# Swaps in a minibinder against ribosomal protein uL29

The target was large ribosomal subunit protein uL29 from Bdellovibrionota.

Target sequence: MSSKRFSELKNLTKEELDTKLRELEKELFQAKMKRASGQLENWSSIWSMRKDLARMKMLEMQKTNATKL

Starting binder, the first running best: MIVKKLLKLLISLKEAEEFLRQLKEIFEQFEFQNRQFERKFKKNGDPEVKKELRELLRTFRKNLRFVRGQIREQEGDVKFVRRLIRKLAKKR

Structure prediction before any mutation:
């Protein structure tokens, strides 16, 4: 995920970000299924999605913190 | 042919290790935030605030478990790529 796209995600509401998170989780699951069946040539897409998911979950929690405090 | 394959695997290994490092950094940031929330939870006696903090702590713990799981999977992928490199190097 590019830094420009990640900056755009920072402007999303918590609910919008949660929706994007669920979409990425589905994409990661599908990529893992392709890998298991031998259809995925480049594993780095899985590795990148893991990182992106972790960052987006952290961003979601930071937004929750800001609104609660 | 084998040299090209080995080079691709070495590039993939470095890439996998970099993503592992980044995941570990994210996990450490999550742990730090969780510790800060736990301190606020212990200090605050207001029942309504404690209820809110309890829900936030549950979400933090769930996300920590998720990221830890991704780290374990990434470690497994690193080990797998290392194994392929070792096997290919031994055939020569």

Every structure and binding effect described here was predicted by computer, not measured.

## E to D at position 52, Q to N at 70, F to P at 80

Under these swaps, all in the binder's second helix, predicted affinity fell sharply. D52 only grazed target K68, losing the salt bridge of the longer E52. N70 still lay against target R50. P80 gave up the contact with target W43, and proline may also have disturbed the helix.

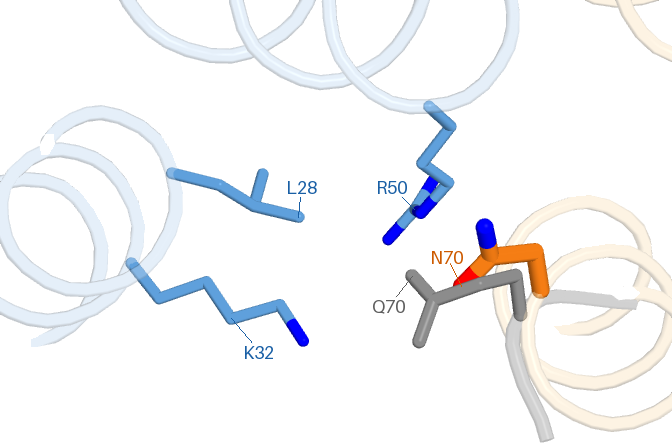
Q to N at position 70 near target K32 and R50, with the old side chain gray, the new one orange and target residues blue. Dashes in these pictures mark polar contacts in a single prediction; only those that persist from model to model count as bonds in the text.

## F to I at position 30, Q to Y at 74, D to L at 77

The computed verdict was greatly reduced binding, with no reliable placement of the binder. F30, in its first helix, had touched target K57, M58 and M61. In the second, Q74 had hydrogen-bonded to target R50, while D77 had formed salt bridges with target R35 and R50 and a hydrogen bond with W47. Leucine can supply neither kind of bond.

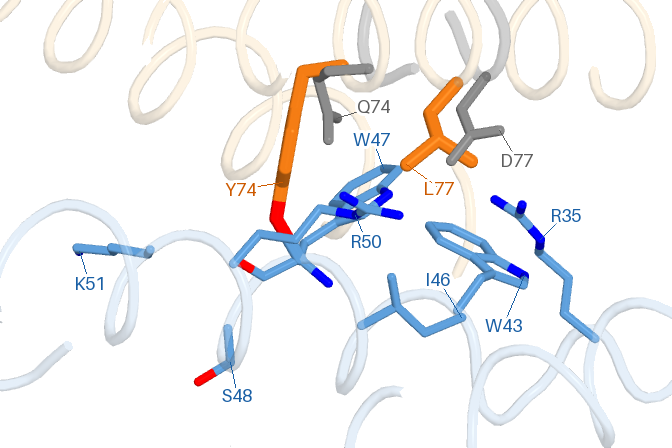
D to L at position 77 and Q to Y at 74, with target R35, W47 and R50.

## L to M at position 56, N to A at 63, Q to L at 70

The model suggested that this mutant bound more tightly. Along the second helix, M56 traded target T64 for N65 and L69 while keeping K68, and A63 touched target M61 instead of K57. L70 retained target R50 and added L53 and A54, a nonpolar patch that plausibly suited leucine better than glutamine. All three swaps were carried forward in the new running best.

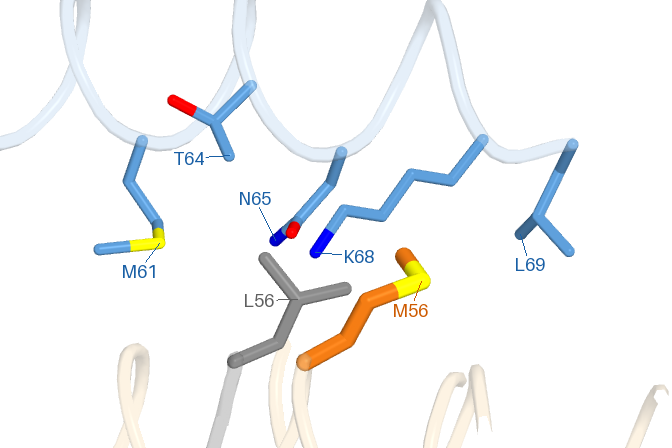
L to M at position 56, with target T64, N65, K68 and L69.

## L to Q at position 23, D to N at 77, F to L at 80

This mutant was predicted to be far looser than the running best, and its position was uncertain. L23, in the first helix, had rested against target R50, and F80 against target W43. N77 kept aspartate's shape without its charge, which could have mattered beside the target's arginines.

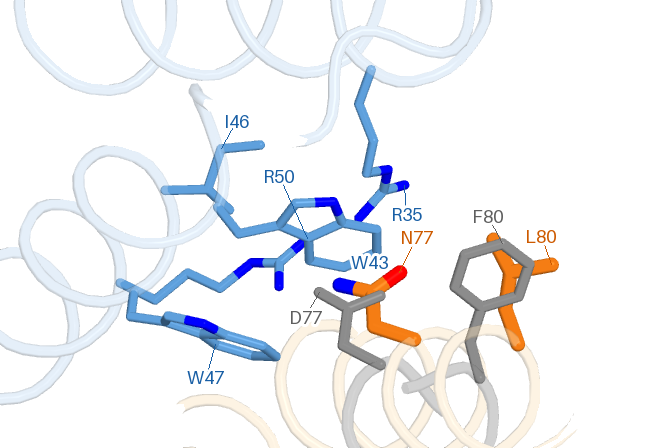
D to N at position 77 and F to L at 80, with target R35, W43 and R50.

## F to L at position 37, A to I at 63, L to V at 70

With these swaps, modelled affinity moved downward. L37, in the first helix, lost the contacts F37 had with target N65 and L69, and binder M56 left target K68. I63 still touched target M61. V70 kept target R50 but lost L53 and A54, apparently too short to cover that patch.

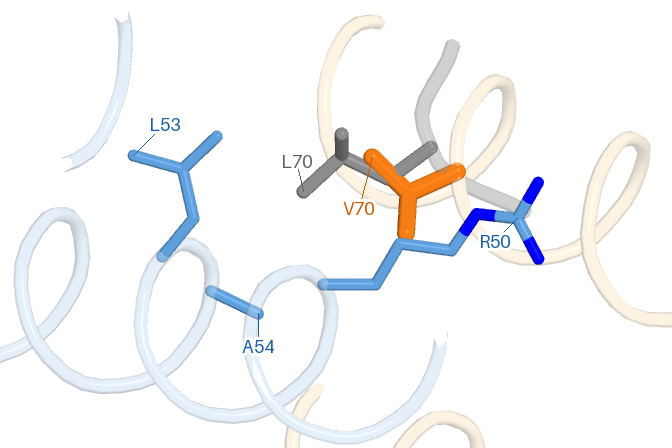
L to V at position 70, with target R50, L53 and A54.

## F to K at position 19, Q to W at 74, D to I at 77

The predicted verdict was much weaker binding, without a dependable arrangement. F19, in the first helix, had covered target W47, S48 and K51. Lysine there brought positive charge toward a basic surface, while the other swaps removed the binder's amide and acid beside target R50.

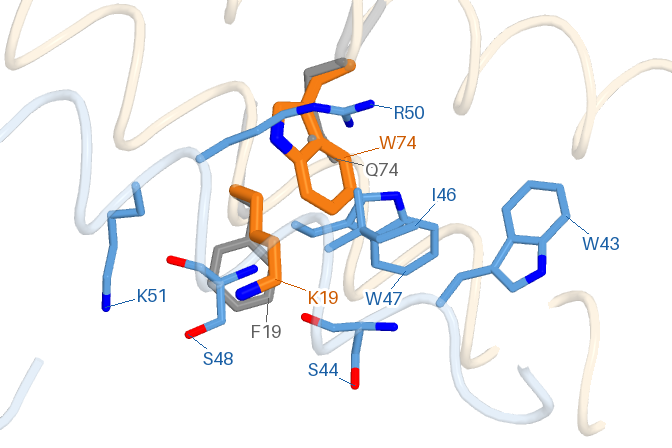
F to K at position 19 and Q to W at 74, laid onto the earlier design's pose, with target W47, R50 and K51.

## E to R at position 15, F to Y at 37, D to Q at 77

These swaps probably left the binder holding far less tightly, according to the prediction. In the first helix, R15 only brushed target S44 and W47, where E15 had sat against W47. Y37 kept target L69 but lost N65. Q77 touched target W47 without aspartate's salt bridges or hydrogen bond, a likely cost despite a new contact between binder L84 and target W43.

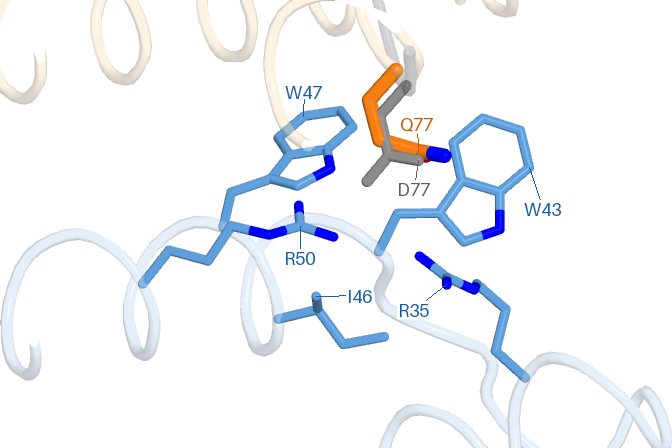
D to Q at position 77, with target R35, W47 and R50.

## F to S at position 37, F to Y at 60, D to P at 77

Computed binding was far weaker than for the running best, and no placement could be trusted. S37 removed the ring beside target N65 and L69. Y60, in the second helix, added a hydroxyl to the ring that had met target M61. P77 both removed the acid and risked bending that helix.

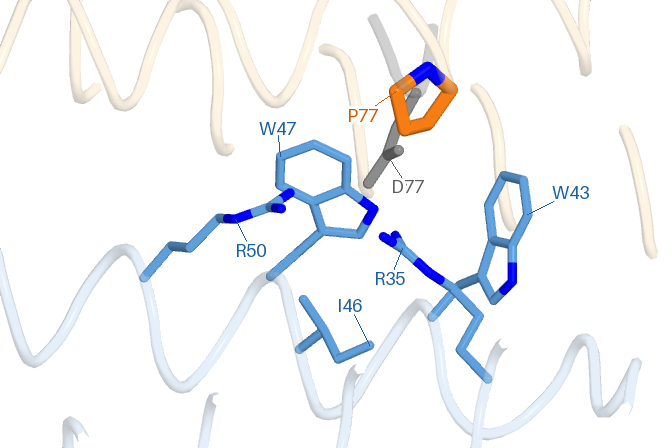
D to P at position 77, with target R35, W47 and R50.

## F to Y at position 19, F to W at 60, E to D at 73

Under these swaps, predicted affinity stayed about level, and the running best remained. Y19 preserved the contacts with target W47, S48 and K51, while W60 kept target M61 and added N65. D73, in the second helix, held its salt bridge with target K32 but now merely touched R50. These conservative changes left most contacts intact.

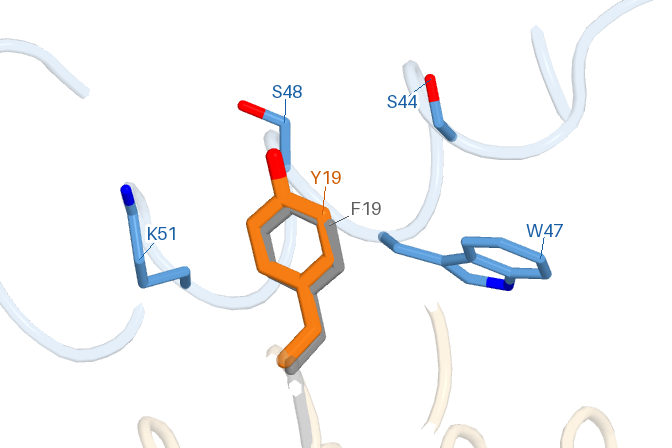
F to Y at position 19, with target W47, S48 and K51.

## F to S at position 19, T to I at 59, A to D at 63

The modelled verdict was essentially unchanged binding, so nothing was kept. S19 lost target W47 and S48 but hydrogen-bonded to K51. In the second helix, I59 and D63 both left target M61. D63 formed a salt bridge with target K57, though close to the like-charged target E60, and binder L70 lost target L53 and A54. Polar gains may have offset the lost packing.

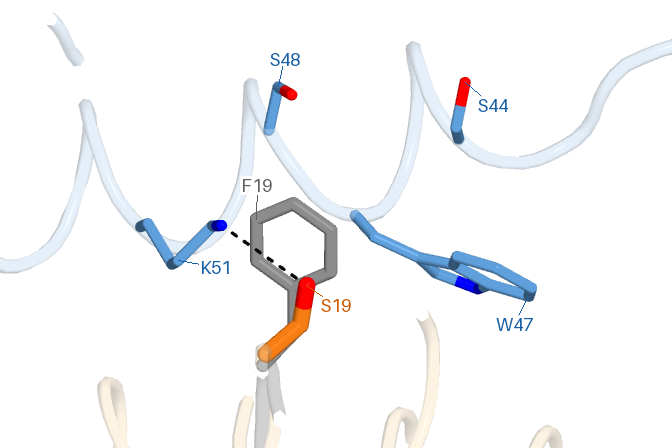
F to S at position 19, with target W47, S48 and K51.

## F to I at position 30, T to N at 59, F to Y at 66

The prediction was that this mutant probably bound more tightly. I30 kept target M58 and M61 but released K57. N59 exchanged contact with target M61 for a hydrogen bond to N65, which also bonded to the backbone of binder M56. In the second helix, Y66 kept target K57, lost L53 and hydrogen-bonded to E25, which phenylalanine had only touched.

The added polar bonds offered a plausible explanation, though no swap was tested alone. All three entered the running best. Since I30 was accepted here, the earlier loss involving it more likely arose at positions 74 and 77.

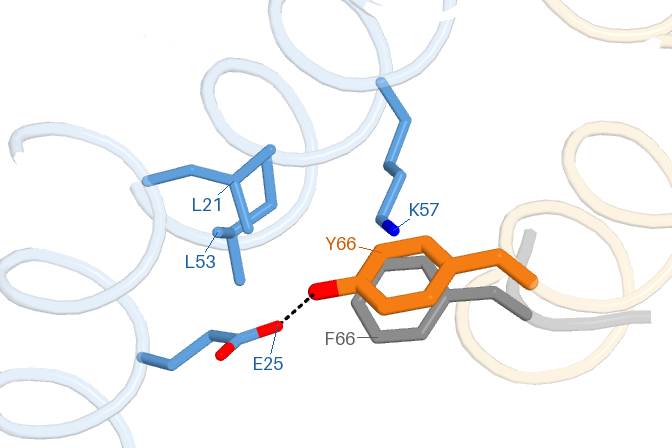
F to Y at position 66, with target E25, L53 and K57.

## F to I at position 19, Q to E at 22, F to A at 80

This mutant was predicted to be on par with the running best and was not adopted. I19 kept target W47 and K51 but lost S48. E22, in the first helix, added a salt bridge to its contact with target K51. A80 still touched target W43, now joined by binder V81. Neither binder ring appeared essential in this combination.

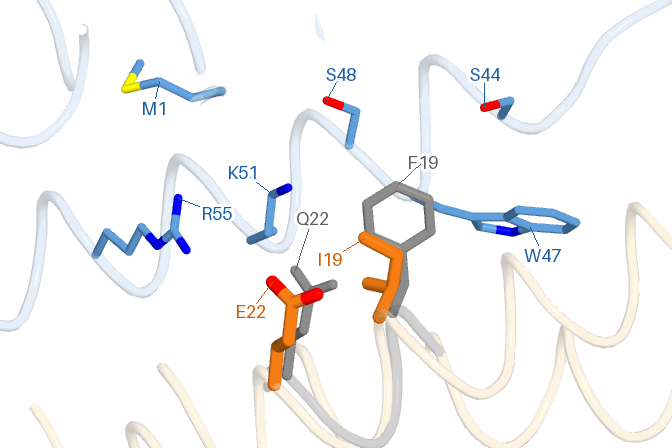
F to I at position 19 and Q to E at 22, with target W47 and K51.

## I to L at position 2, L to I at 23, E to D at 73

With these swaps, computed affinity hardly moved, and the running best stood. Position 2, early in the first helix, had no lasting target contact either way. I23 kept target R50 and added K51. D73 touched target R50 but lost the salt bridges to both it and K32, suggesting that these were dispensable.

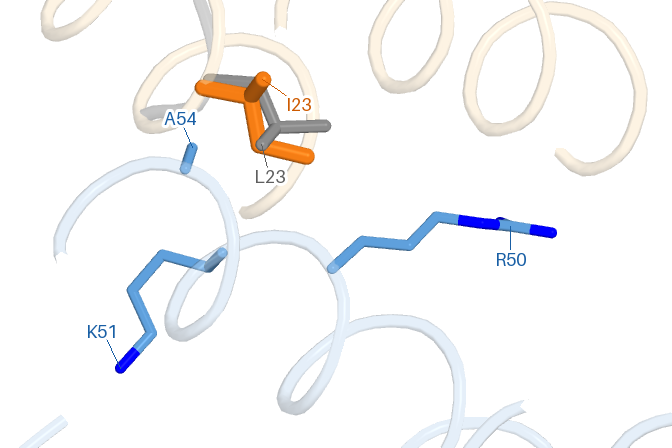
L to I at position 23, with target R50, K51 and A54.

## I to S at position 26, Y to H at 66, V to Q at 67

The predicted verdict was reduced binding. In the first helix, I26 had spanned target A54, R55 and M58, whereas the small S26 scarcely reached M58. H66 touched target L53 and K57 but lost the bond to E25. Q67, in the second helix, hydrogen-bonded to the backbone of target A54, seemingly too little compensation when binder L23 and L70 also left target R50.

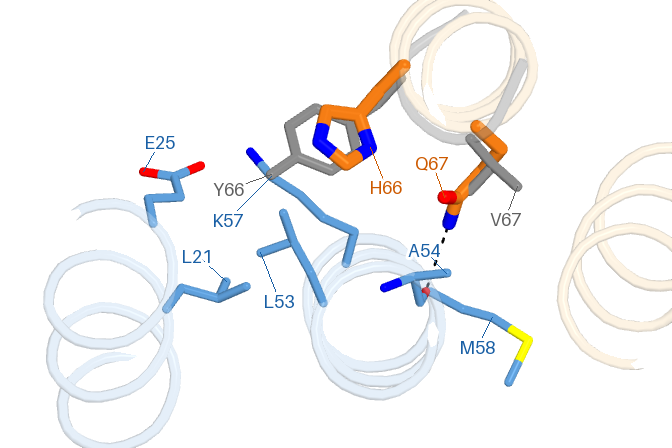
Y to H at position 66 and V to Q at 67, with target E25, A54 and K57.

## A to L at position 16, L to V at 23, D to V at 77

In the model, these swaps left the binder much less tightly bound, with no convincing placement. L16 added bulk where the first helix met target W47, and V23 shortened the side chain beside target R50. V77 removed the acid, making a large predicted loss common to every mutant lacking D77.

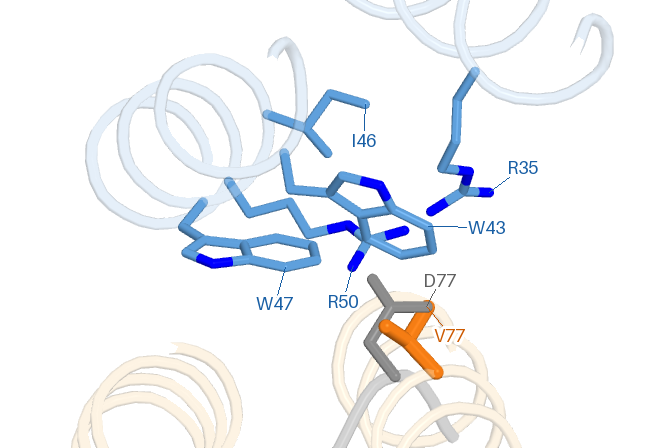
D to V at position 77, with target R35, W47 and R50.

## S to A at position 12, L to F at 23, V to L at 67

This mutant was computed to be looser than the running best. A12, in the first helix, skimmed target W47 as serine had. F23 added target K51 to R50, and L67 added target K57 to A54. However, binder I26 lost target R55, binder L70 lost target R50, and binder Q33 lost its hydrogen bond to target Q62. The larger side chains may have displaced their neighbors.

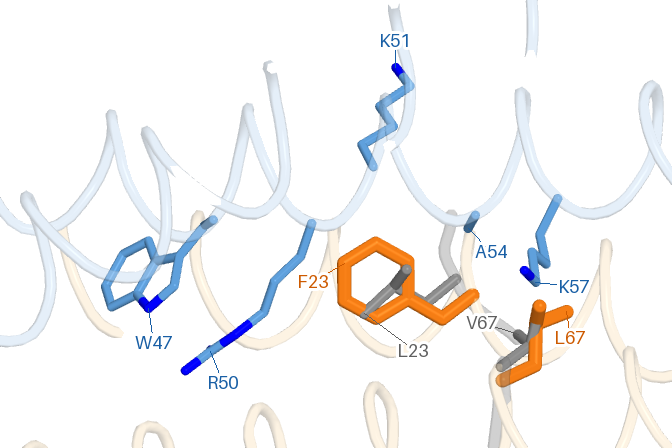
L to F at position 23 and V to L at 67, with target R50, K51, A54 and K57.

## E to Q at position 15, Q to M at 33, Q to R at 74

Under these swaps, predicted affinity dropped steeply. Q15 exchanged contact with target W47 for a hydrogen bond to S44. M33, in the first helix, lay against target M61 and Q62 but lost the bond to Q62. R74 kept target W47 but lost the bond to R50, whose positive charge it may have repelled.

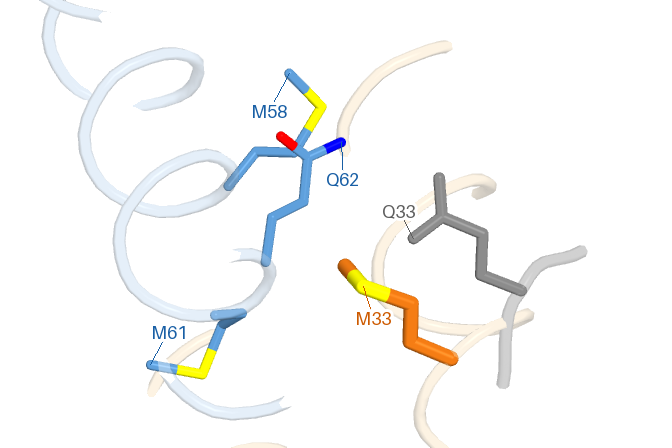
Q to M at position 33, with target M58, M61 and Q62.

## Q to Y at position 29, N to S at 59, Q to F at 74

The computed verdict was greatly reduced binding. Y29, in the first helix, met target M58 more fully than glutamine had and hydrogen-bonded to Q62. Yet the shorter S59 lost its bond to target N65, and F74 touched target W47 without bonding to R50. Loss of that R50 bond could explain why uncharged replacements at 74 fared as poorly as arginine.

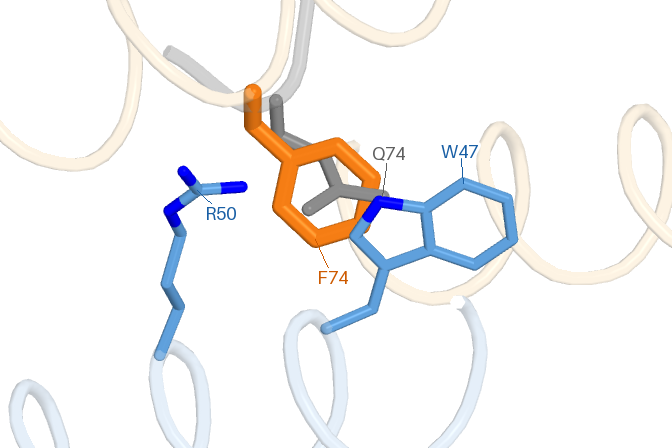
Q to F at position 74, with target W47 and R50.

## L to R at position 23, N to Q at 59, L to R at 70

These swaps probably loosened binding greatly, the model indicated, and the binder's placement was unresolved. Q59 lengthened the amide that had bonded to target N65. Both binder leucines had touched target R50, so arginines there plausibly brought charge repulsion as well as poorer packing.

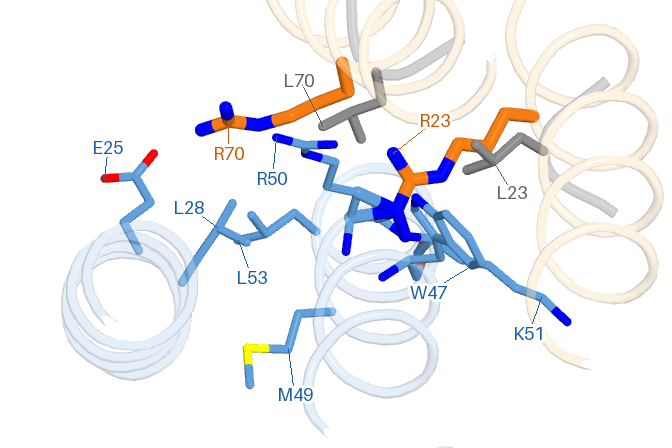
L to R at positions 23 and 70, with target R50, K51 and L53.

## What the target wanted from a binder

The best design overall carried I30, M56, N59, A63, Y66 and L70. It was predicted to bind far better than the start, with a confidently modelled interface.

Final binder: MIVKKLLKLLISLKEAEEFLRQLKEIFEQIEFQNRQFERKFKKNGDPEVKKELREMLRNFRKALRYVRGLIREQEGDVKFVRRLIRKLAKKR

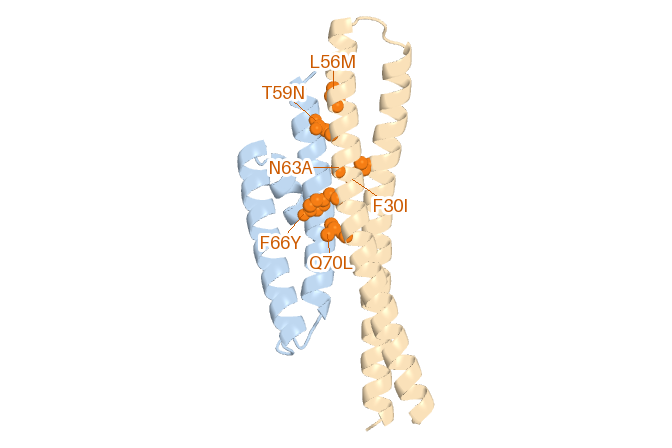
The final complex, with the target pale blue, the binder pale orange and side chains that differ from the start as orange spheres.

The predictions most consistently favored keeping binder D77, an acid between target R35 and R50, and binder Q74, an amide bonding to target R50. Every mutant replacing either fared far worse, although each carried other swaps too.

Along the middle of the interface, they favored aliphatic binder residues: leucine at 70 against target R50, L53 and A54, leucine or isoleucine at 23, valine at 67, and isoleucines at 26 and 30 against target M58. Polar partners accompanied this packing, with binder Y66 bonding to target E25, and binder N59 and the M56 backbone to target N65. Binder positions 19, 60, 73 and 80 tolerated some variation.

The predictions argued against adding positive charge near target R50 and K51, putting proline in the second helix, shrinking binder residues 26 or 70, or enlarging 23 and 67 together.